A nanobody against a YAR1-like ankyrin repeat protein

The starting design is a 114-residue nanobody (VHH) directed at a Pyronemataceae protein annotated as similar to the ankyrin repeat-containing protein YAR1 (P46683). The target sequence may represent a single domain.

Target: MTTTYTPATLSEEQIDDLLYFARAGETDDFLKTLEDIKTATKSNGIEILLATRDEHSSNSVLHMTAANGHLELTKKILSILPAPPTPDAVPFELLSQKNSGGNTPLHWAALNGHLEVVKILVMAANADPTITNNVGHDAVYEAQLNDKNDVVDWLLKHCDGLEEVVAGDLGEAEGAEASGDAEEEVETIDMDDEEAAREKLKQLAV

Starting nanobody: QVQLVESGGGLVQAEGSLRLSCLVSGDLSDFDSLGWYRQAPGKQREFVARIVLEDFLQYADSVRGRFTISKDNSKKTLYLQMGSLQPEDTAVYYCRLKKDGVYWGQGTQVTVSS

The two are predicted to dock like this:
């Protein structure tokens, strides 16, 4: 039997409240709000989390907690989601959801140097570190661009299919020829989520 | 090399309980994951319960609320307390450690009669 999850139908206020508490790392308020929404909508937690996407950035609650290093709330959200049924299973879809820049939650945790969040996303939820964003960068590349060496070292040691980008290649990709086993895409990526910052400024101006 | 030895399996009636043990020959510190998987005849091996990064517990939905995973570092032993057992829990249960590599035990048979 295949388990299929349909996103819940949520109000804008319900979505905004969950995203706000996820960004802020307010675990108790987040969980209370989630329970209130379950009652109001007759939906389960998985359906609610799937529906909770920022209108502009397409960030999910996992993007928010990962970007801001909220380890305990990340763990609580992972406890709600289906665990991978095998060690090499494809992760639950929320782990691979891309925001408007093509970044997964793992990209955000890695580029901001939140090592413990990186670890739990990979080890507990099979987050795929090989996914590339809209400029062709995986999570290791983003961590390298941001000098998050502990994240780079951990990902290279614990995950297959990753390759460290040599610093000279970042600025000179068009002249380099791949002689190794992997093909590289080298592009500069915006380190911050400017869309989330713009949303806060819009809210303050109103 | 790390070795894992499971014990505690057997035949039990439905609604019964069993506790599985997995003795680990190596150091239990600093592991990525340590847990239980099971395989029923003709089925793929499936996740049951695990401890990730020392303290994060995960359970398959089919066993949540009925099974409890724990470990005792001084005894180098992983446990699975199984309660409210049903015939569909019949399987070979395997201990798995991921650390500097992936290690599996040889398994212990659990048979739940109706």
């Amino acid at each position: 039997m295949t388990t299929t999850y349909t996103p819940a139908t949520l109000s804008e206020e319900q979505i905004d409240d969950l995203l706000y508490f996820a960004r802020a790392g307010e675990t108790d308020d987040f969980l209370k709000t989630l329970e209130d929404i379950k009652t109001a909508t007759k939906s389960n937690g998985i359906e609610i989390l799937l529906a909770t996407r920022d209108e502009h950035s397409s960030n999910s609650v996992l993007h928010m907690t990962a970007a801001n290093g909220h380890l305990e709330l990340t763990k609580k959200i992972l406890s709600i989601l289906p665990a991978p049924p095998t060690p090499d299973a494809v992760p639950f879809e929320l782990l691979s959801q891309k925001n408007s820049g093509g970044n997964t939650p793992l990209h955000w945790a890695a580029l901001n140097g939140h090592l413990e969040v990186v670890k739990i996303l990979v080890m507990a939820a099979n987050a795929d570190p090989t996914i590339t964003n809209n400029v062709g960068h995986d999570a290791v590349y983003e961590a390298q661009l941001n000098d998050k060496n502990d994240v780079v070292d951990w990902l290279l040691k614990h995950c297959d299919g990753l390759e460290e980008v040599v610093a000279g290649d970042l600025g000179e990709a068009e002249g380099a020829e791949a002689s190794g086993d992997a093909e590289e895409e080298v592009e500069t990526i915006d380190m911050d989520d400017e869309e989330a910052a713009r949303e806060k400024l819009k809210q303050l101006a109103v | 090399q790390v070795q894992l030895v499971e014990s505690g399996g057997g035949l039990v009636q439905a609604e019964g309980s069993l506790r599985l043990s997995c003795l680990v020959s190596g150091d239990l510190s600093d592991f990525d994951s340590l847990g239980w998987y099971r395989q029923a005849p003709g089925k793929q091996r499936e996740f049951v319960a695990r401890i990730v990064l020392e303290d994060f517990l995960q359970y398959a939905d089919s066993v949540r609320g009925r099974f409890t995973i724990s470990k005792d570092n001084s005894k180098k032993t992983l446990y699975l307390q199984m309660g409210s057992l049903q015939p569909e829990d019949t399987a070979v249960y395997y201990c798995r450690l991921k650390k500097d590599g992936v290690y599996w035990g040889q398994g212990t048979q659990v048979t739940v009669s109706s």

Residues are numbered sequentially along each chain, not by an antibody scheme. All structures and binding effects described here are computed, not measured.

The nanobody sits across a helical surface and an adjoining proline-rich loop. In CDR2, F56 lies against target K75, L78, I120 and A124, V52 against M123 and A124, and L53 against K119 and I120. Binder D55 forms a salt bridge with target K75, while binder R50 and Q58 hydrogen-bond to the backbone of target A124. D32 of CDR1 rests on target M123. At the target's loop, framework F47 covers A83 and P85, with a backbone hydrogen bond to the latter, and framework Y37 and R96 of CDR3 meet P87. Each step is compared with the baseline, the best design up to that point.

1. I'd call R50D with Q58V a predicted loss for binding. Both CDR2 residues give up their hydrogen bonds to the backbone of target A124: D50 makes no lasting contact, and V58 only grazes A83 and A124. Neither side chain can donate to a backbone carbonyl, but the cost cannot be assigned to either alone.

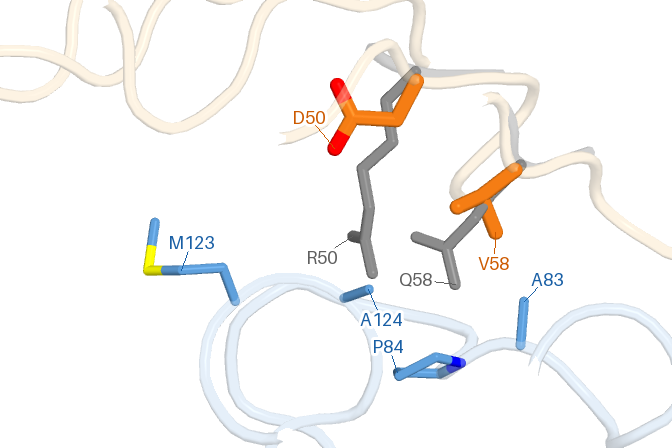
R50D and Q58V near target A83, P84, M123 and A124, with old side chains gray, new ones orange and target residues blue. Only one of the repeated predictions is pictured each time, with dashes for its possible hydrogen bonds; a bond that most other predictions lack is treated as absent in the text.

2. Computationally, the binder carrying D32L and F56A binds far less favorably than the baseline. L32 keeps target M123 and adds W154 and H158, whereas A56 withdraws from L78 and A124 and scarcely reaches K75 and I120. Removing the buried ring is a plausible cause, although the pair does not isolate it.

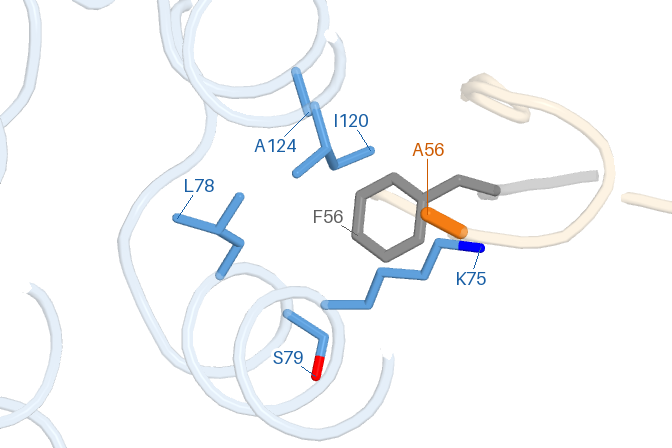
F56A with target K75, L78, S79, I120 and A124.

3. Y59L: no predicted change in binding. Tyrosine and leucine alike only brush target A83, so this CDR2 position appears peripheral. The baseline keeps tyrosine.

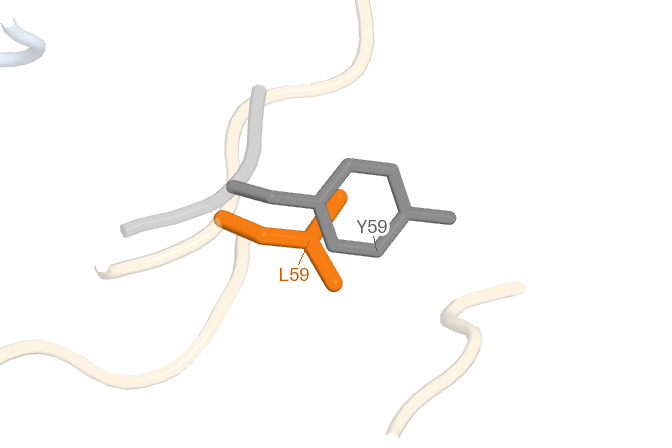
Y59L, with no target residue close enough to be drawn.

4. The Q58F mutation sharply reduces predicted affinity. Glutamine lies against target A124 and bonds to its backbone, while the phenylalanine variant cannot be placed reliably. A rigid ring lacking a hydrogen-bond donor may fit poorly here, but that is conjecture.

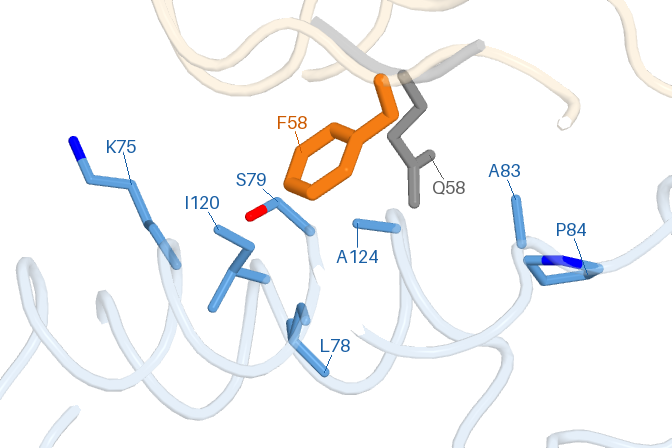
Q58F amid target residues including A83, P84 and A124.

5. Predicted affinity after D55G is essentially unchanged. Glycine loses the salt bridge to target K75 and puts nothing in its place. The ion pair may be worth little, or glycine's backbone freedom may compensate. Aspartate stays.

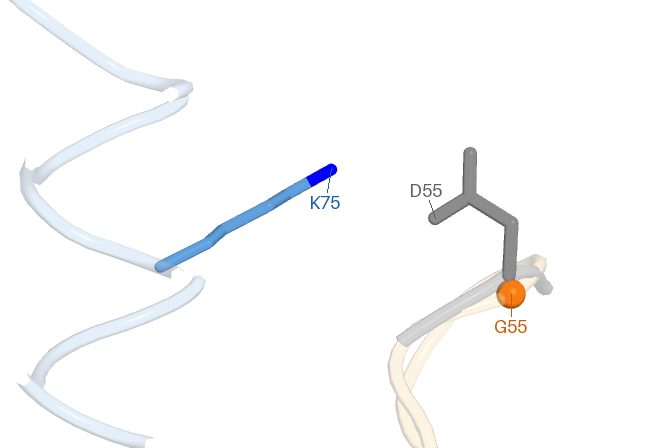
D55G with target K75.

6. I'd call K98R with V102T a predicted gain. In CDR3, K98 only skims target M123 and H158, whereas R98 rests on M123 and hydrogen-bonds to the H158 backbone. Position 102 stays off the target. Elsewhere, binder D32 gains a salt bridge to K119 and a hydrogen bond to W154, and binder R50 settles against A124. Arginine's longer reach is the likelier explanation, though it is not tested alone. Both mutations enter the baseline.

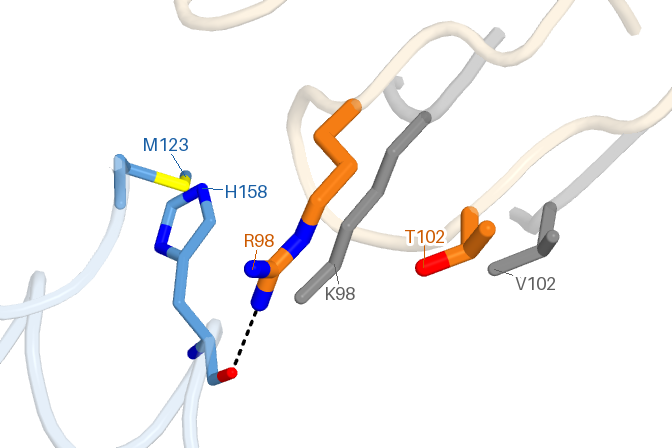
K98R and V102T, with target M123 and H158.

7. Computationally, the binder carrying R50Q and L53E binds comparably to the baseline. Q50 bonds to the backbone of target M123 in place of A124. E53 keeps K119 but leaves I120 and approaches the like charge of target E116. Binder D32 gains a hydrogen bond to H158, and binder Q58 reaches A83. Gains and losses may cancel, and neither mutation is kept.

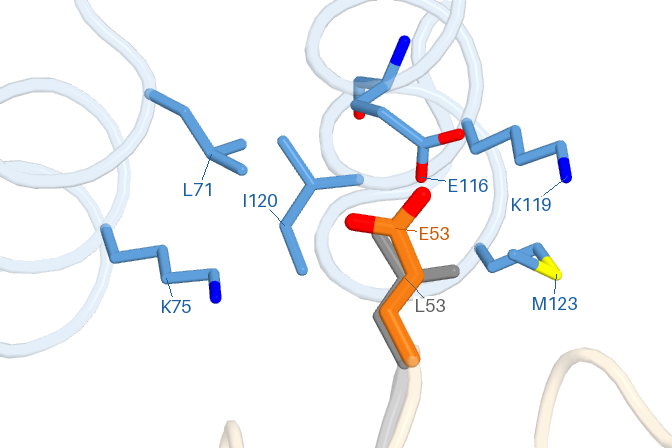
L53E near target E116, K119 and I120.

8. F56I: a much weaker predicted binder. Isoleucine retains target K75, I120 and A124 but misses L78 and S79, which phenylalanine reaches in this baseline. Binder F47 shifts from A83 toward T86 and P87, and binder D32 loses its K119 salt bridge and M123 contact. An underfilled site may let the whole nanobody slip.

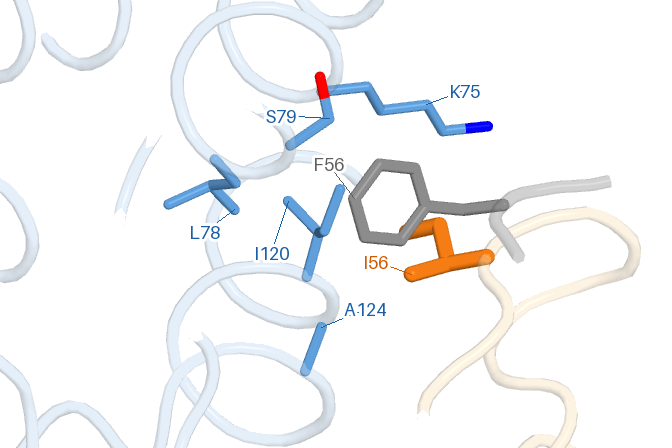
F56I with target K75, L78, S79, I120 and A124.

9. The F56L mutation greatly lowers modelled affinity. Leucine reaches target L78 and S79 but loses A124, while binder D32 loses its bond to W154 and framework W104 leaves P87. Neither aliphatic isomer spans the site, suggesting that it needs the ring's breadth as well as hydrophobicity.

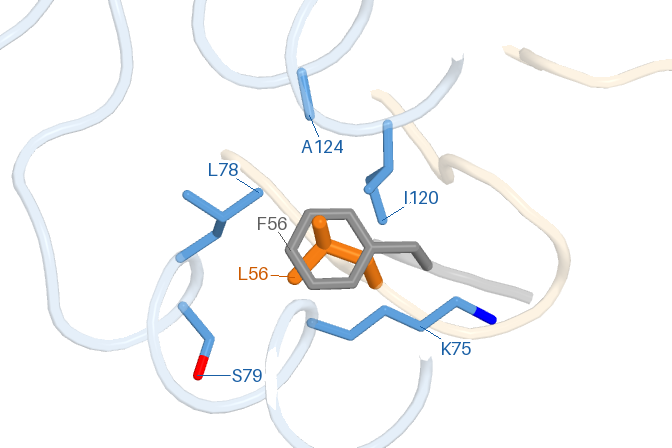
F56L with target K75, L78, S79, I120 and A124.

10. Predicted affinity after D32L is improved. Aspartate's salt bridge to target K119 and hydrogen bond to W154 give way to leucine lying against M123 and H158. Binder Q58 and R96 gain contact with A83 and P87, respectively, while binder R50, V52 and K99 each lose an interaction. Burying a nonpolar group beside methionine probably costs less than stripping water from a carboxylate. D32L joins the baseline, and its effect here points to F56A as the liability in step 2.

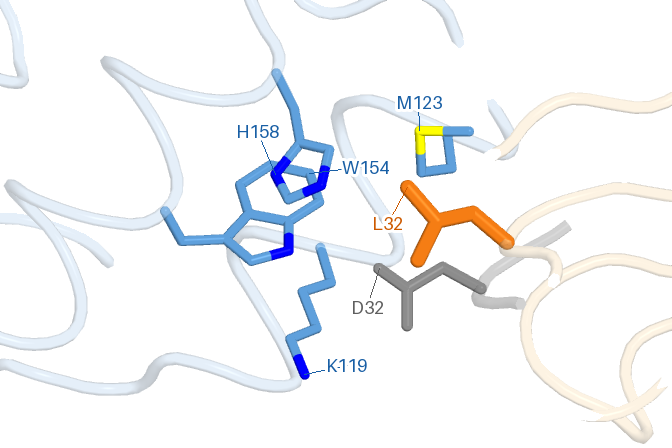
D32L with target K119, M123, W154 and H158.

11. I'd call L53Y with R96S a large predicted loss. Y53 keeps target K119 but loses I120, and the short S96 hardly reaches P87. Binder R50 and R98 also lose hydrogen bonds to the backbones of M123 and H158, respectively. Both mutations thin the packing, so either could be responsible.

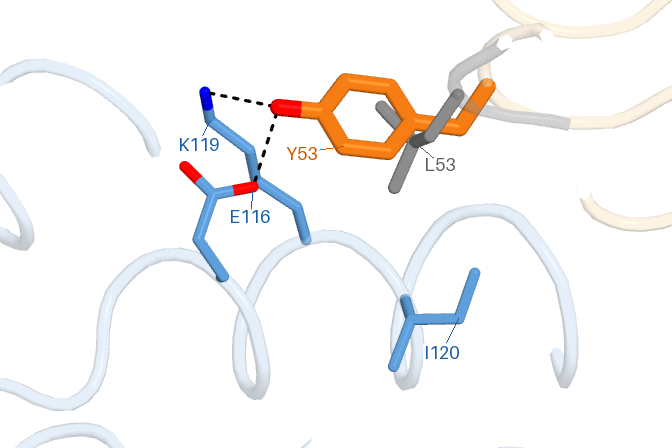
L53Y with target E116, K119 and I120.

12. Computationally, the binder carrying R50S binds more favorably than the baseline. Arginine's hydrogen bonds to the backbone of target M123 and A124 disappear, and serine makes no persistent contact. Binder V52 regains I120, while R96 loosens from P87 and R98 loses its bond to H158. The contacts do not readily explain the gain, though shedding a bulky, charged group may help CDR2 settle. R50S is carried forward.

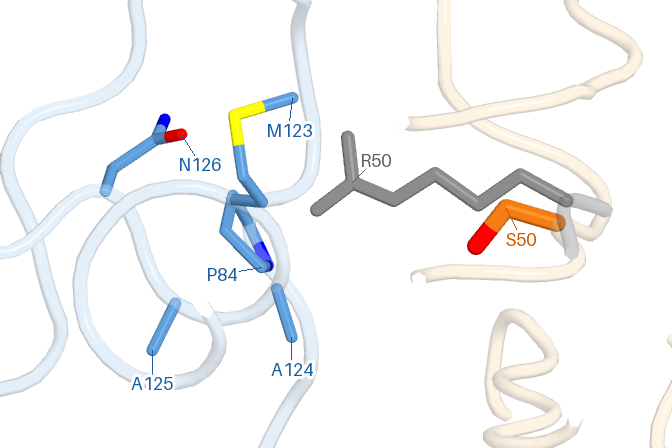
R50S near target P84, M123, A124, A125 and N126.

13. D55L: a far weaker predicted binder. The salt bridge to target K75 goes, leucine finds no partner, and binder Q58 leaves A83. Since glycine lacked the same bridge without penalty in an earlier baseline, leucine itself is suspect, perhaps because it strains the loop or exposes a greasy side chain.

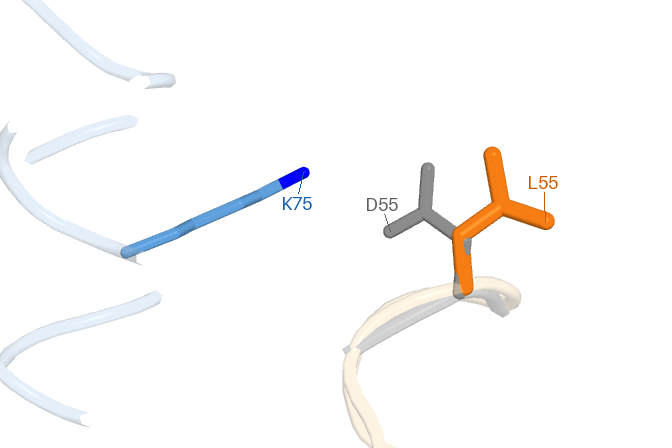
D55L with target K75.

14. The R98W mutation reduces predicted affinity. Tryptophan keeps target M123 and adds H158, while at target P87 binder R96 gains contact and W104 loses it. Extra contact brings no benefit, possibly because this position suits a flexible, charged side chain better than a rigid ring.

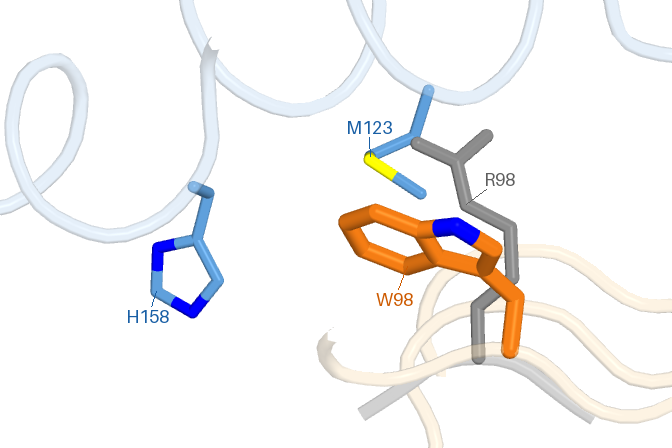
R98W with target M123 and H158.

15. Predicted affinity after V52M with K99T is greatly reduced. M52 retains target M123 and A124 but loses I120. T99, like the lysine it replaces, only brushes H158, and binder D100 gains contact with target K157. Methionine may fit less snugly than compact valine, although K99T could contribute.

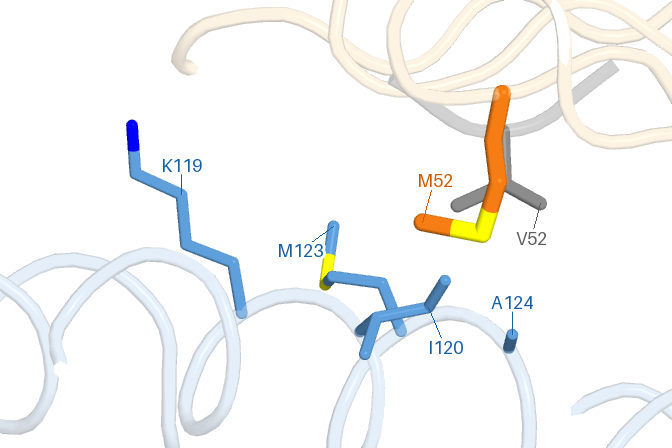
V52M with target K119, I120, M123 and A124.

16. I'd call Y59F with R96F a predicted setback. Position 59 keeps its glancing contact with target A83, F96 loses arginine's faint contact with P87, and binder Y37 gains T86. These small changes leave the result unexplained.

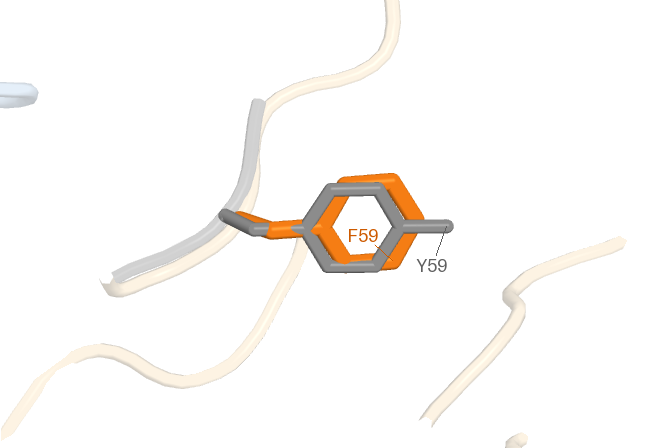
Y59F, with no target residue close enough to be drawn.

17. Computationally, the binder carrying L53Q and R98F binds much less favorably than the baseline. Q53 trades target K119 for K75, keeps I120, and hydrogen-bonds to the side chain and backbone of E116. F98 covers M123 and H158, while binder L32 loses H158 and V52 loses M123. The ring may crowd its neighbours, but its effect cannot be separated from glutamine's.

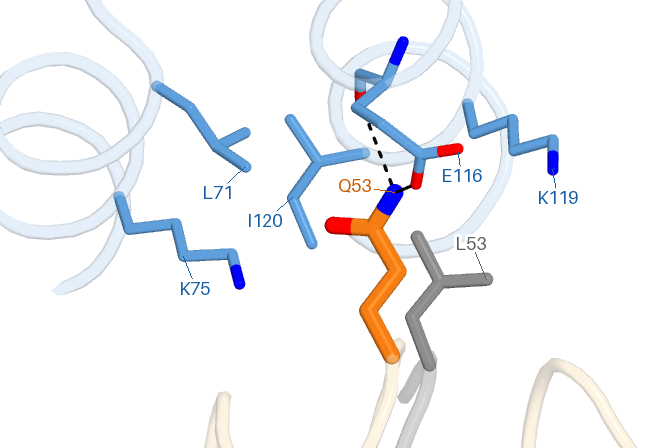
L53Q with target K75, E116, K119 and I120.

The best design overall comes from step 12 and carries D32L, R50S, K98R and V102T. It is predicted to bind far better than the start, with a confidently modelled interface.

Final nanobody: QVQLVESGGGLVQAEGSLRLSCLVSGDLSDFLSLGWYRQAPGKQREFVASIVLEDFLQYADSVRGRFTISKDNSKKTLYLQMGSLQPEDTAVYYCRLRKDGTYWGQGTQVTVSS

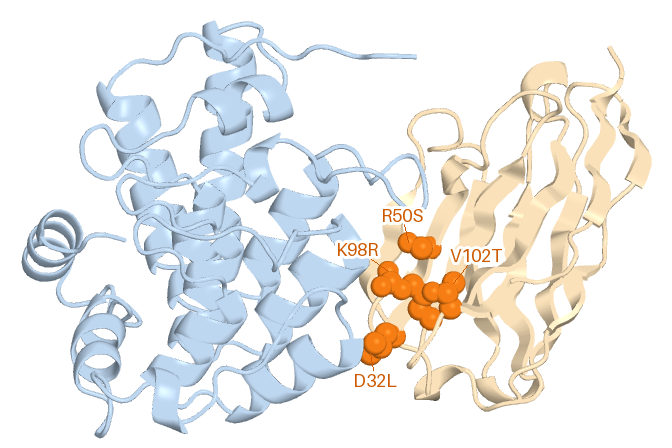
The final complex, with the target pale blue, the binder pale orange and side chains that differ from the start as orange spheres.

For this target, the predictions favor close, largely nonpolar packing on the helices. Binder F56 is the clearest requirement, its ring spanning target K75, L78, I120 and A124. Around it, the preferred design places compact V52 on I120, M123 and A124, L53 on K119 and I120, and L32 on M123 and H158. Binder Q58 supplies a hydrogen bond to the A124 backbone, and R98 a long, flexible side chain over M123. Framework F47, Y37 and W104 hold the target's loop from A83 to P87, though none is tested by mutation. Position 50 does better with small serine than with arginine, and position 55 accepts aspartate or glycine.

The predictions argue against smaller aliphatic residues at binder position 56, phenylalanine at 58, leucine at 55 and aromatic rings at 98. They also caution against adding contacts for their own sake, since both D32L and R50S improve modelled binding while giving up polar bonds.